# Side-chain swaps in an antibody Fv against a putative hydrogenase system regulator

A loop aspartate, met by arginine and tyrosine side chains of the antibody, distinguished the site on the target, a bacterial putative iron-only hydrogenase system regulator. All structures and binding effects described here were computed, not measured.

Target sequence: MNNRIGVVGIVIEDSQQVDKINDILHVHAGVIAGRMGIPHPNGRDVNVISIVVDGTTDDIGSLTGKLGVLNGVSVKSALSKKTY

Starting Fv: VH: EVQLVESGGGLVQPGGSLRLSCVASGFTFSSFSMNWVRQAPGKGLEWLSYIRDDSSIIYYADSVKGRFTISRDNAKNSMYLQMNSLRAEDTAVYYCVRRGYVYNGERPIRVFDSWGQGTLVTVSS VL: DIVMTQSPLSLPVTPGEPASISCRSSQSLLFIGFNFLDWYLQKPGQSPQLLIYLASNRVSGVPDRFSGSGSGTDFTLKISRVEAEDVGVYYCMQDLKGRTFGQGTRLEIK

The predicted pose of the binder on its target:
């Protein structure tokens, strides 16, 4: 197994992307080990979700790539150096 | 105190146009997203449009998309709704609404916190 | 647009009795672990005022006889003991994608 553990931060400024975001997260549910959402952090009109991922770099990259092409959505990841 | 004052309503024939204005005071207008909501006589509330504080994100309800245009001028503390191709079903009181927030001791949440008095638009032959 | 459907549309209530208003959405309002559903009251001659946000959170100053519950597509606003000041039209509103109000529920004292 060449899995990595990490976090993916997703900042959502355009709420019209909700359906696409939900579809992408559903398709990639197999790499999502957990999540935490915060609506309107510090009163800003955005939504943020942080997800814990466990998957190959290809699987995680597919997830972040699909999210990152959405207008008004910003995505960044931090992955473990060790594989599992 | 937050104040929102709408103007520009009136009687117009079907197919006509009107421009509504909302002048804001009592808060930093350029820090708040704004909305238009209408209420037909004796009917419920209908959200129409949203504009972000910097105008970079704009939404429309399907019922008005392509006919109505929201805009703002932060230097004048004003928001506008240009209404074209008006129909009888557009007859309503139009409200200017601020997307402010409520605070419950944990975090502020964006909600419709301040509403103007409304301006009446009547579309009739 | 997400369609919001309220029932009942008219709700006559005896003072001191409970009231319950149902709101259903055409798609789930659950996103990032939160239900993007707010409840408003429009008292006669007034602008709407927020009662409940994110399905179940009561705004400061709203009496604790008001409560919101539900998740996904089915939501409920309850008033444990209706008072005369509660008269008006209650609206649910989704705040997930665009904004959409329900048709309104007119609460009246009978």
């Amino acid at each position: 197994m060449n899995n990595r553990i990490g976090v993916v931060g997703i900042v959502i400024e355009d709420s019209q992307q909700v359906d696409k975001i939900n579809d992408i997260l559903h398709v990639h549910a197999g790499v999502i080990a957990g999540r935490m959402g915060i609506p309107h952090p510090n009163g800003r009109d955005v939504n943020v979700i942080s997800i814990v991922v466990d998957g190959t770099t290809d699987d995680i990259g597919s997830l972040t790539g699909k999210l990152g092409v959405l207008n008004g959505v910003s995505v960044k990841s931090a992955l473990s150096k060790k594989t599992y | 105190e937050v104040q929102l004052v709408e103007s520009g309503g009136g009687l117009v024939q079907p197919g006509g146009s009107l421009r509504l204005s909302c002048v804001a005071s009592g808060f930093t207008f350029s820090s708040f997203s704004m909305n238009w909501v209408r209420q037909a006589p004796g009917k419920g509330l209908e959200w129409l449009s949203y504009i972000r504080d910097d105008s970079s994100i704009i939404y429309y309800a399907d019922s008005v998309k392509g006919r109505f245009t929201i805009s703002r001028d932060n230097a004048k503390n004003s928001m506008y709704l240009q209404m074209n191709s008006l129909r009888a079903e557009d007859t309503a009181v139009y409200y200017c609404v601020r997307r402010g927030y409520v605070y419950n001791g944990e975090r502020p949440i964006r909600v419709f916190d301040s509403w103007g008095q409304g301006t009446l638009v009547t579309v009739s032959s | 647009d997400i369609v919001m459907t309220q029932s009942p549309l008219s709700l006559p209530v005896t003072p001191g009795e409970p009231a319950s208003i149902s709101c259903r959405s055409s798609q789930s309002l659950l996103f990032i672990g939160f239900n993007f559903l707010d409840w408003y009251l429009q008292k006669p001659g007034q602008s709407p005022q927020l009662l409940i946000y994110l399905a179940s959170n009561r705004v400061s100053g709203v009496p604790d006889r008001f409560s919101g519950s539900g998740s996904g597509t089915d939501f409920t606003l309850k008033i444990s003991r209706v008072e005369a000041e509660d008269v008006g039209v209650y609206y649910c509103m989704q705040d997930l994608k665009g904004r959409t109000f329900g048709q309104g529920t007119r609460l009246e004292i009978k």

Antibody residues carry the prefix H: (heavy chain) or L: (light chain), and target residues carry none. Numbering is sequential along each chain.

In the starting model, H:Y50, H:R99 and H:R110 surrounded that aspartate, D45, while H:R52 paired with E13. The light chain laid nonpolar side chains against the helix bearing V18 and the strands bearing P39 and I49.

## 1. H:P108Y/L:I32L/L:F36T

When H:P108Y/L:I32L/L:F36T was made, predicted recognition of the target deteriorated sharply from the start. H:P108 had rested on N42 and G43, L:I32 on G37, P39, N47 and I49, and L:F36 on P39 and N47. The variant could not be placed reliably. Disturbed packing over the strands was a plausible cause, but no single swap could be blamed.

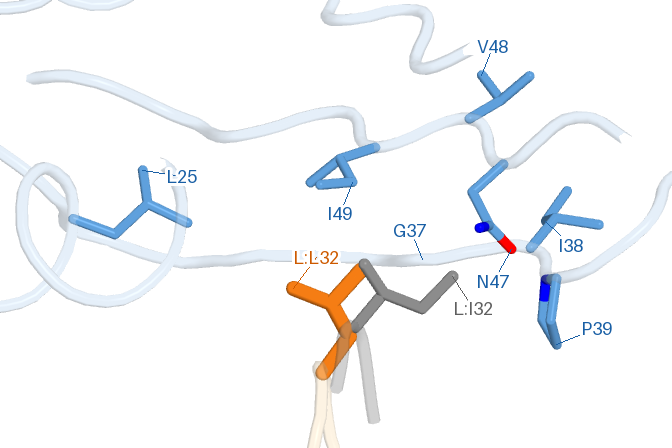
L:I32L is shown near G37, P39, N47 and I49, with the old side chain gray, the new one orange and target residues blue. Each close-up shows one of several predicted models, with close polar atoms joined by dashes; the text follows the consensus of the predictions, so the two can differ.

## 2. H:I109M

For H:I109M, modelled binding stayed about level with the current lead, still the starting design. The CDR-H3 isoleucine had only grazed P39 and H40, whereas methionine settled against H40. H:Y101 gained contact with G43, but H:R99 lost its hydrogen bond to H40 and its packing on D45, and H:P108 left N42. These shifts may have cancelled, and the swap was not kept.

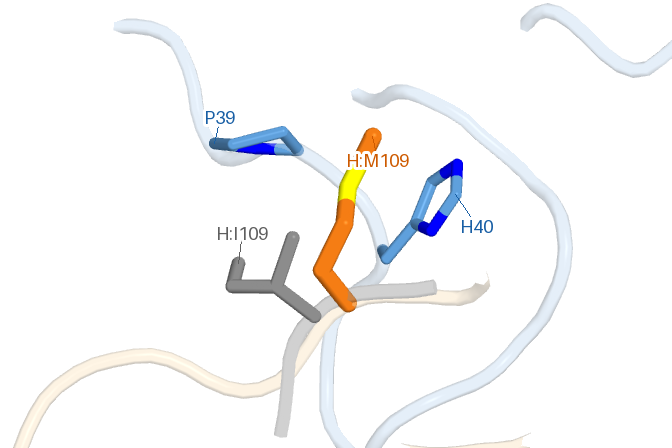
H:I109M is shown with P39 and H40.

## 3. H:Y103K/H:G105A/H:P108A

With H:Y103K/H:G105A/H:P108A introduced, predicted affinity rose, and the variant became the current lead. H:103 and H:105 made no lasting target contact before or after. H:A108 exchanged the proline's packing on N42 and G43 for glancing contact with P39, H40 and G43, and H:R99 lost its hydrogen bond to H40. The contacts did not explain the gain, although replacing glycine and proline might have changed the preferred shape of CDR-H3.

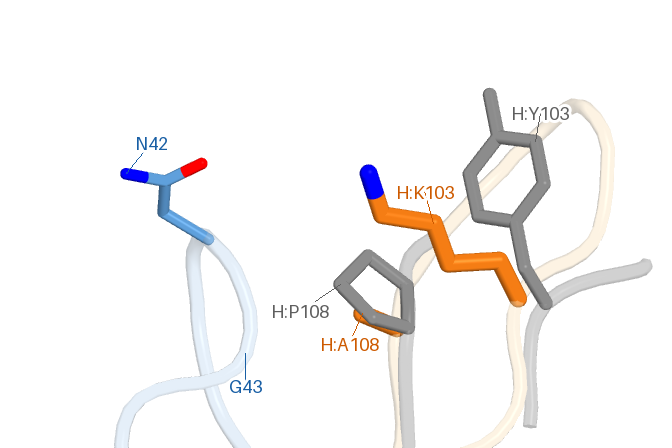
H:P108A and H:Y103K are shown with N42 and G43.

## 4. H:N104T

Variant H:N104T showed essentially no change in computed affinity and was set aside. Neither small polar side chain engaged the target steadily, consistent with a tolerant CDR-H3 position. Nearby, H:R110 gained packing on G43 while H:I109 lost it on H40.

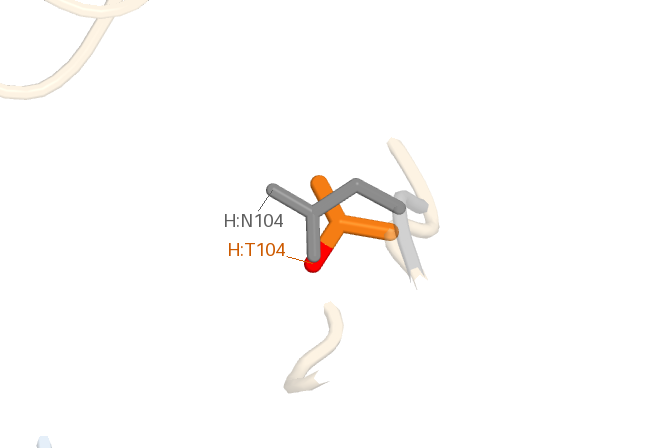
H:N104T is shown, with no target residue close enough to draw.

## 5. H:F112L

Once H:F112L was made, predicted recognition improved, and the swap joined the current lead. Neither residue at this position near the end of CDR-H3 held a target contact. The smaller hydrophobic side chain may have altered how the loop was supported, but the interface offered no direct explanation.

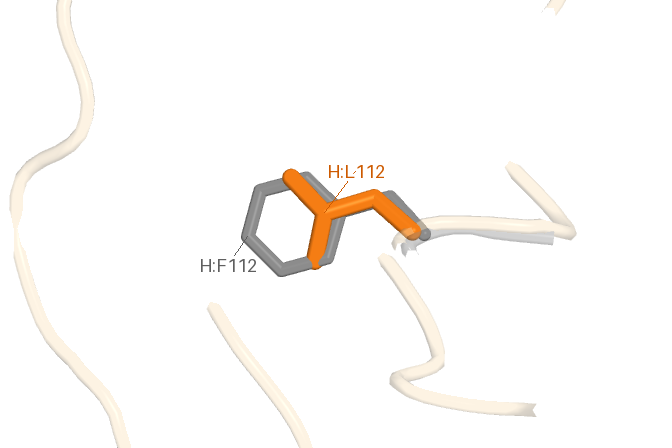
H:F112L is shown, with no target residue within drawing range.

## 6. H:Y50Q/H:I57V/L:K97R

For H:Y50Q/H:I57V/L:K97R, modelled binding deteriorated relative to the current lead, which was retained. In CDR-H2, glutamine lost the tyrosine's hydrogen bond to D45, and valine lost the isoleucine's packing on E13 and D14. L:R97 preserved the salt bridge to D19 and the contact with Q16. The shortened heavy-chain residues were thus the likelier cause, though neither was tested alone.

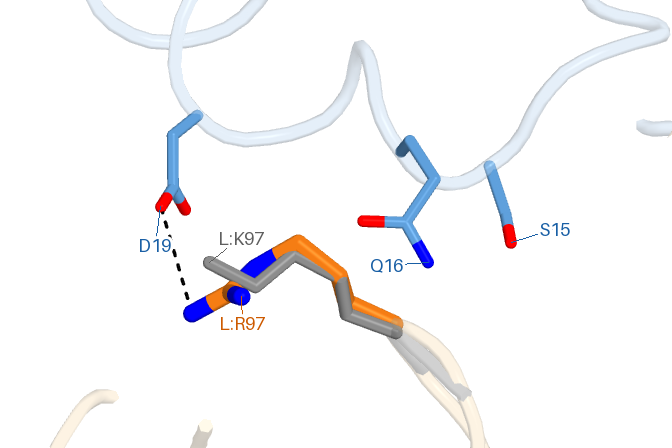
L:K97R is shown with S15, Q16 and D19.

## 7. H:Y59F

With H:Y59F introduced, computed affinity fell, and the swap was dropped. The CDR-H2 tyrosine had hydrogen-bonded to D14 and S15, including the S15 backbone, while lying against Q16. Phenylalanine packed against D14 and Q16 but made none of those bonds, and L:F31 shifted from I21 to I49. Since only a hydroxyl was removed, this polar patch appeared to reward hydrogen bonding beyond ring packing alone.

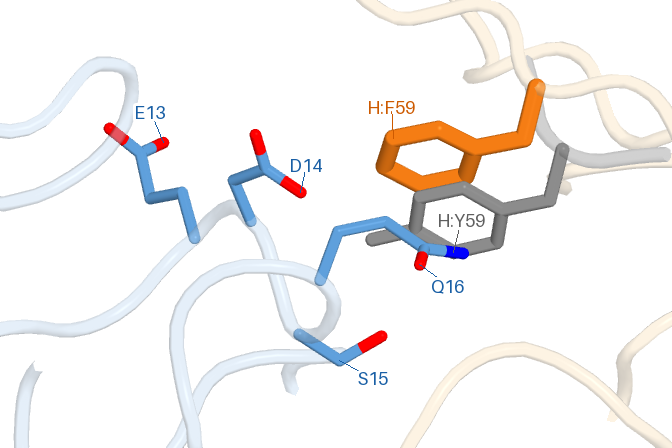
H:Y59F is shown with E13, D14, S15 and Q16.

## 8. H:Y59F/H:R99H/L:F36V

Variant H:Y59F/H:R99H/L:F36V showed a large loss in predicted affinity and was discarded. No dependable complex emerged. Besides the H:Y59 hydroxyl, it removed the arginine that formed a salt bridge with D45 and the ring covering P39 and N47. Histidine is shorter than arginine and mostly neutral, and valine has little reach, so either could have deepened the loss seen with H:Y59F alone.

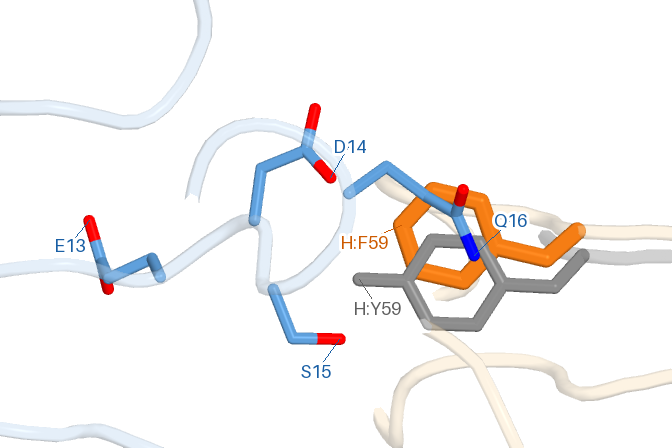
The H:Y59F swap of this variant is shown beside E13, D14, S15 and Q16.

## 9. L:F34H

When L:F34H was made, predicted recognition deteriorated, so the current lead stood. Histidine kept this CDR-L1 position's contact with P39 and added a hydrogen bond to the G37 backbone. That bond may not have repaid the cost of taking a polar ring out of water and setting it against proline.

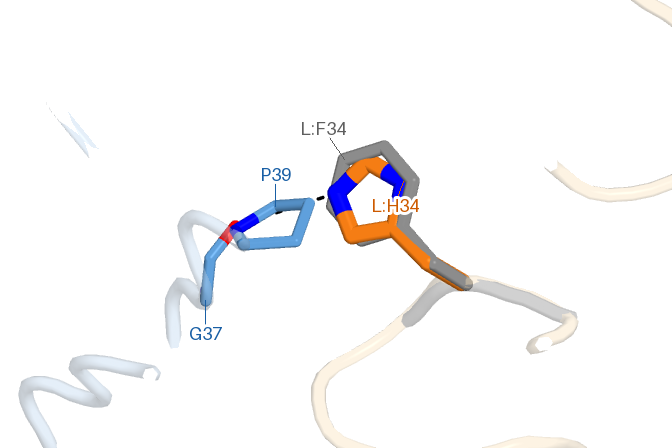
L:F34H is shown with G37 and P39.

## 10. H:Y50T/H:R99L/L:K97N

For H:Y50T/H:R99L/L:K97N, modelled binding dropped far below the current lead, and the swaps were rejected. H:Y50 had hydrogen-bonded to D45, while H:R99 and L:K97 had formed salt bridges with D45 and D19, respectively. The variant's position on the target was uncertain. Its shorter, neutral side chains probably served both carboxylates poorly, although their separate effects were unresolved.

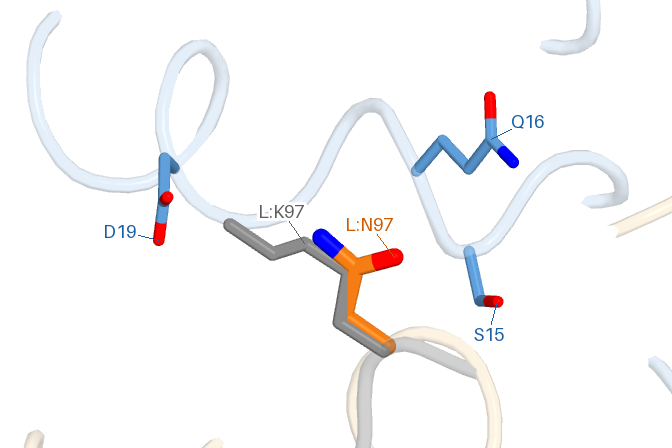
L:K97N is shown with S15, Q16 and D19.

## 11. L:L54A

With L:L54A introduced, predicted affinity fell steeply, and leucine was retained. This CDR-L2 residue had only brushed P39, and alanine made no stable contact. Elsewhere, H:I109 lost its packing on P39 and H40 and L:F31 left I21, although H:Y59 gained packing on D14 and L:I32 on I38. The leucine may therefore have braced neighbouring loops, a role its own slight contact would not reveal.

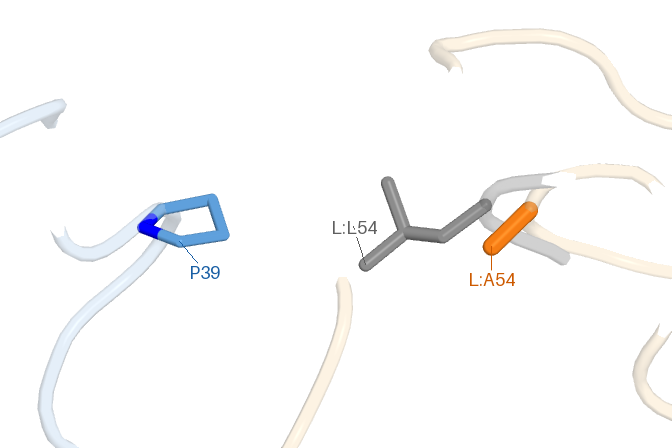
L:L54A is shown with P39.

## 12. L:D95T

Variant L:D95T showed a loss in computed affinity and was not adopted. The CDR-L3 aspartate had lightly touched H40, whereas threonine had no persistent target contact. H:R99 regained its hydrogen bond to H40, so the contacts left the loss largely unexplained.

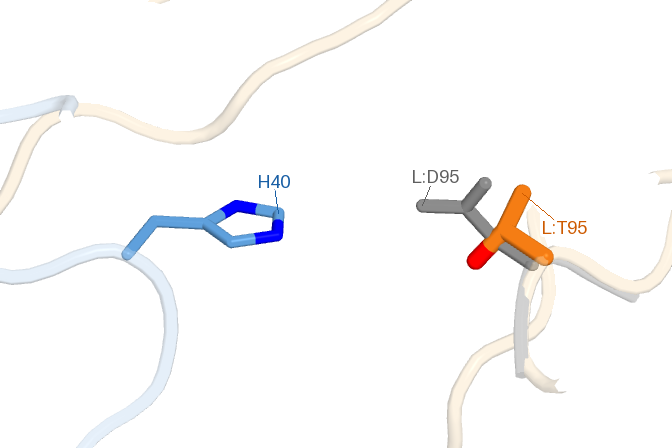
L:D95T is shown with H40.

## 13. H:R52S

Once H:R52S was made, predicted recognition deteriorated severely, and the arginine stayed. It had reached from CDR-H2 to form a salt bridge with E13, and with short, uncharged serine no trustworthy binding arrangement was found. Because this swap stood alone, it suggested that the charge pair anchored the interface.

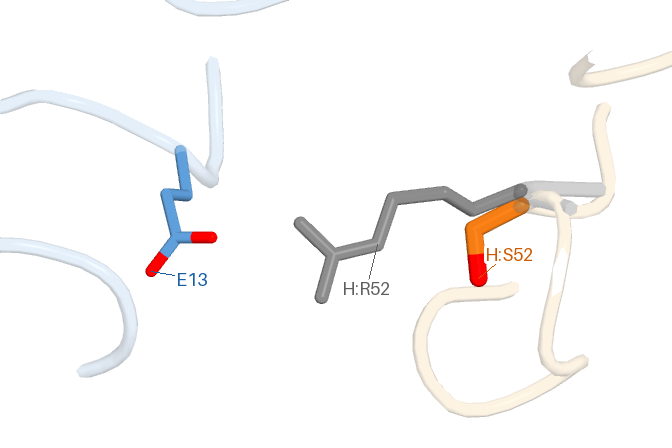
H:R52S is shown with E13, the variant laid onto the earlier design's pose.

## 14. H:S33G

For H:S33G, modelled binding improved, and the variant became the current lead. The CDR-H1 serine had skimmed D45, while glycine made no regular contact. L:K97 also moved its packing from Q16 to V18. Removing the side chain may have eased crowding around D45, but the contacts did not establish a cause.

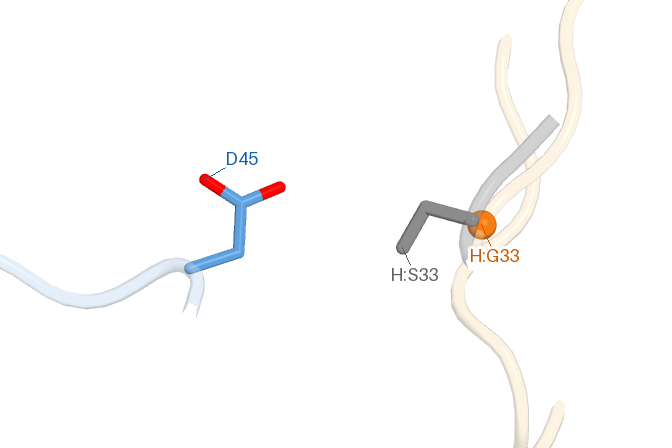
H:S33G is shown with D45.

## 15. H:I109T

With H:I109T introduced, computed affinity fell, and the swap was not carried forward. In the current lead, isoleucine lay against P39 and H40, and threonine replaced that packing with a hydrogen bond to H40. L:F36 gained contact with H40, but H:R110 lost its backbone hydrogen bond there and L:K97 left V18. Together with the earlier tolerance of methionine, this suggested a preference for a sizeable nonpolar side chain.

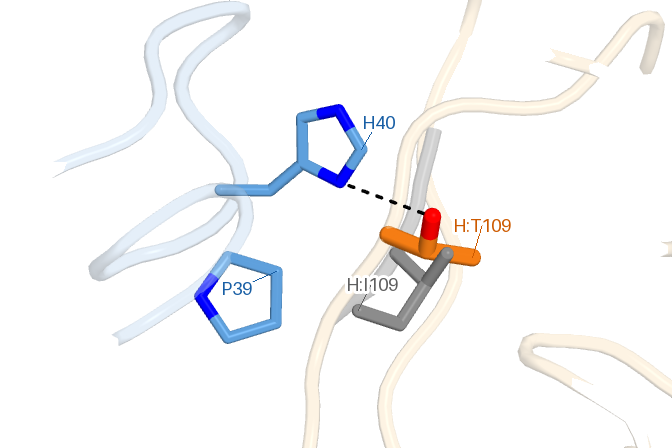
H:I109T is shown with P39 and H40.

## 16. H:Y59Q/L:Q27R/L:L96T

Variant H:Y59Q/L:Q27R/L:L96T showed a large loss in predicted affinity and was discarded. H:Q59 still bonded to S15 and touched Q16, but lost the bonds to D14 and the S15 backbone. L:T96 scarcely reached V18, where leucine had packed, and L:K97 lost packing on V18 and D19. L:R27 turned a hydrogen bond with D19 into a salt bridge, which apparently could not offset the combined losses.

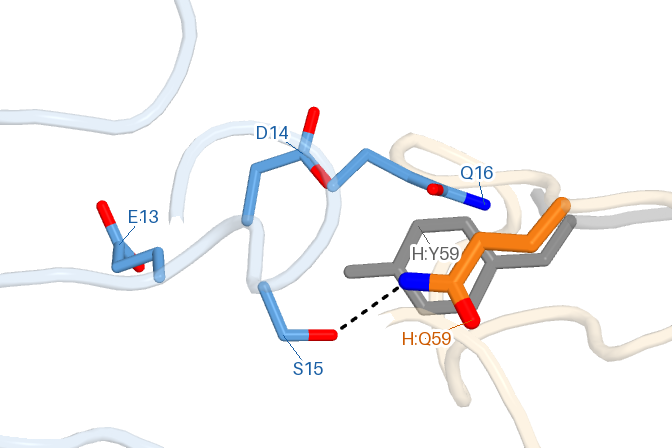
H:Y59Q is shown with E13, D14, S15 and Q16.

## 17. L:F34H

When L:F34H was made on the lead now carrying H:S33G, predicted recognition again deteriorated, and phenylalanine was kept. As before, histidine retained contact with P39 and bonded to the G37 backbone. The repeat supported the inference that a nonpolar ring suited this surface better.

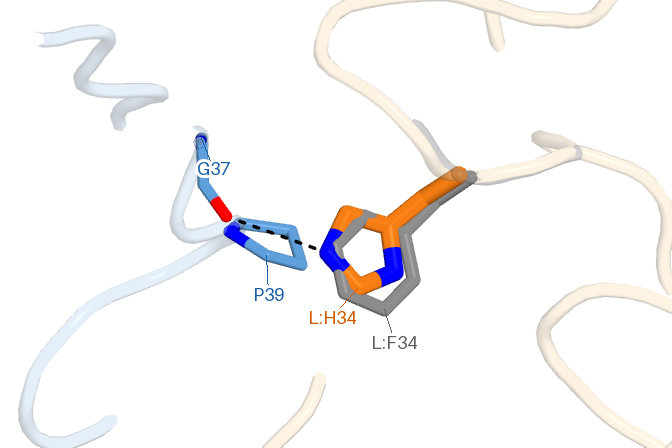
L:F34H is shown beside G37 and P39.

## The final design and what the predictions favored

The best design was variant 14, which carried H:S33G/H:Y103K/H:G105A/H:P108A/H:F112L. It was predicted to bind far better than the start, with a confidently modelled interface.

Final Fv: VH: EVQLVESGGGLVQPGGSLRLSCVASGFTFSSFGMNWVRQAPGKGLEWLSYIRDDSSIIYYADSVKGRFTISRDNAKNSMYLQMNSLRAEDTAVYYCVRRGYVKNAERAIRVLDSWGQGTLVTVSS VL: DIVMTQSPLSLPVTPGEPASISCRSSQSLLFIGFNFLDWYLQKPGQSPQLLIYLASNRVSGVPDRFSGSGSGTDFTLKISRVEAEDVGVYYCMQDLKGRTFGQGTRLEIK

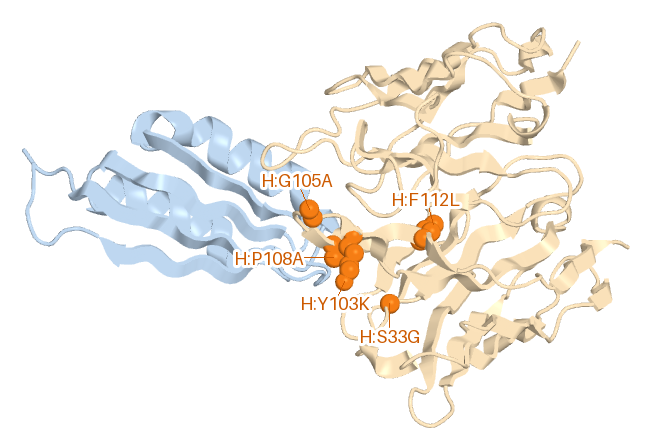
The whole final complex is shown with the target pale blue, the binder pale orange and side chains that differ from the start as orange spheres.

The predictions favored long basic side chains and hydroxyl-bearing rings opposite the target's acidic residues. Single swaps supported arginine at H:52 for E13 and tyrosine at H:59 for D14 and S15. Support for H:Y50 and H:R99 at D45, and for a positive charge at L:97 near D19, came only from combined swaps. H:R110, which engaged H40, G43 and D45, was never varied.

Around P39, the predictions favored nonpolar bulk at L:F34, H:I109 and the apparently supporting L:L54. L:I32 and L:F36 on the strands, and L:F31 and L:L96 on the helix, completed the hydrophobic surface but were not tested individually.

The predictions disfavored stripping partners from the carboxylates or placing polar residues against P39, even when a new hydrogen bond formed. The computed gains came instead from heavy-chain loop changes at or beyond the edge of the interface, with the main contact residues left in place.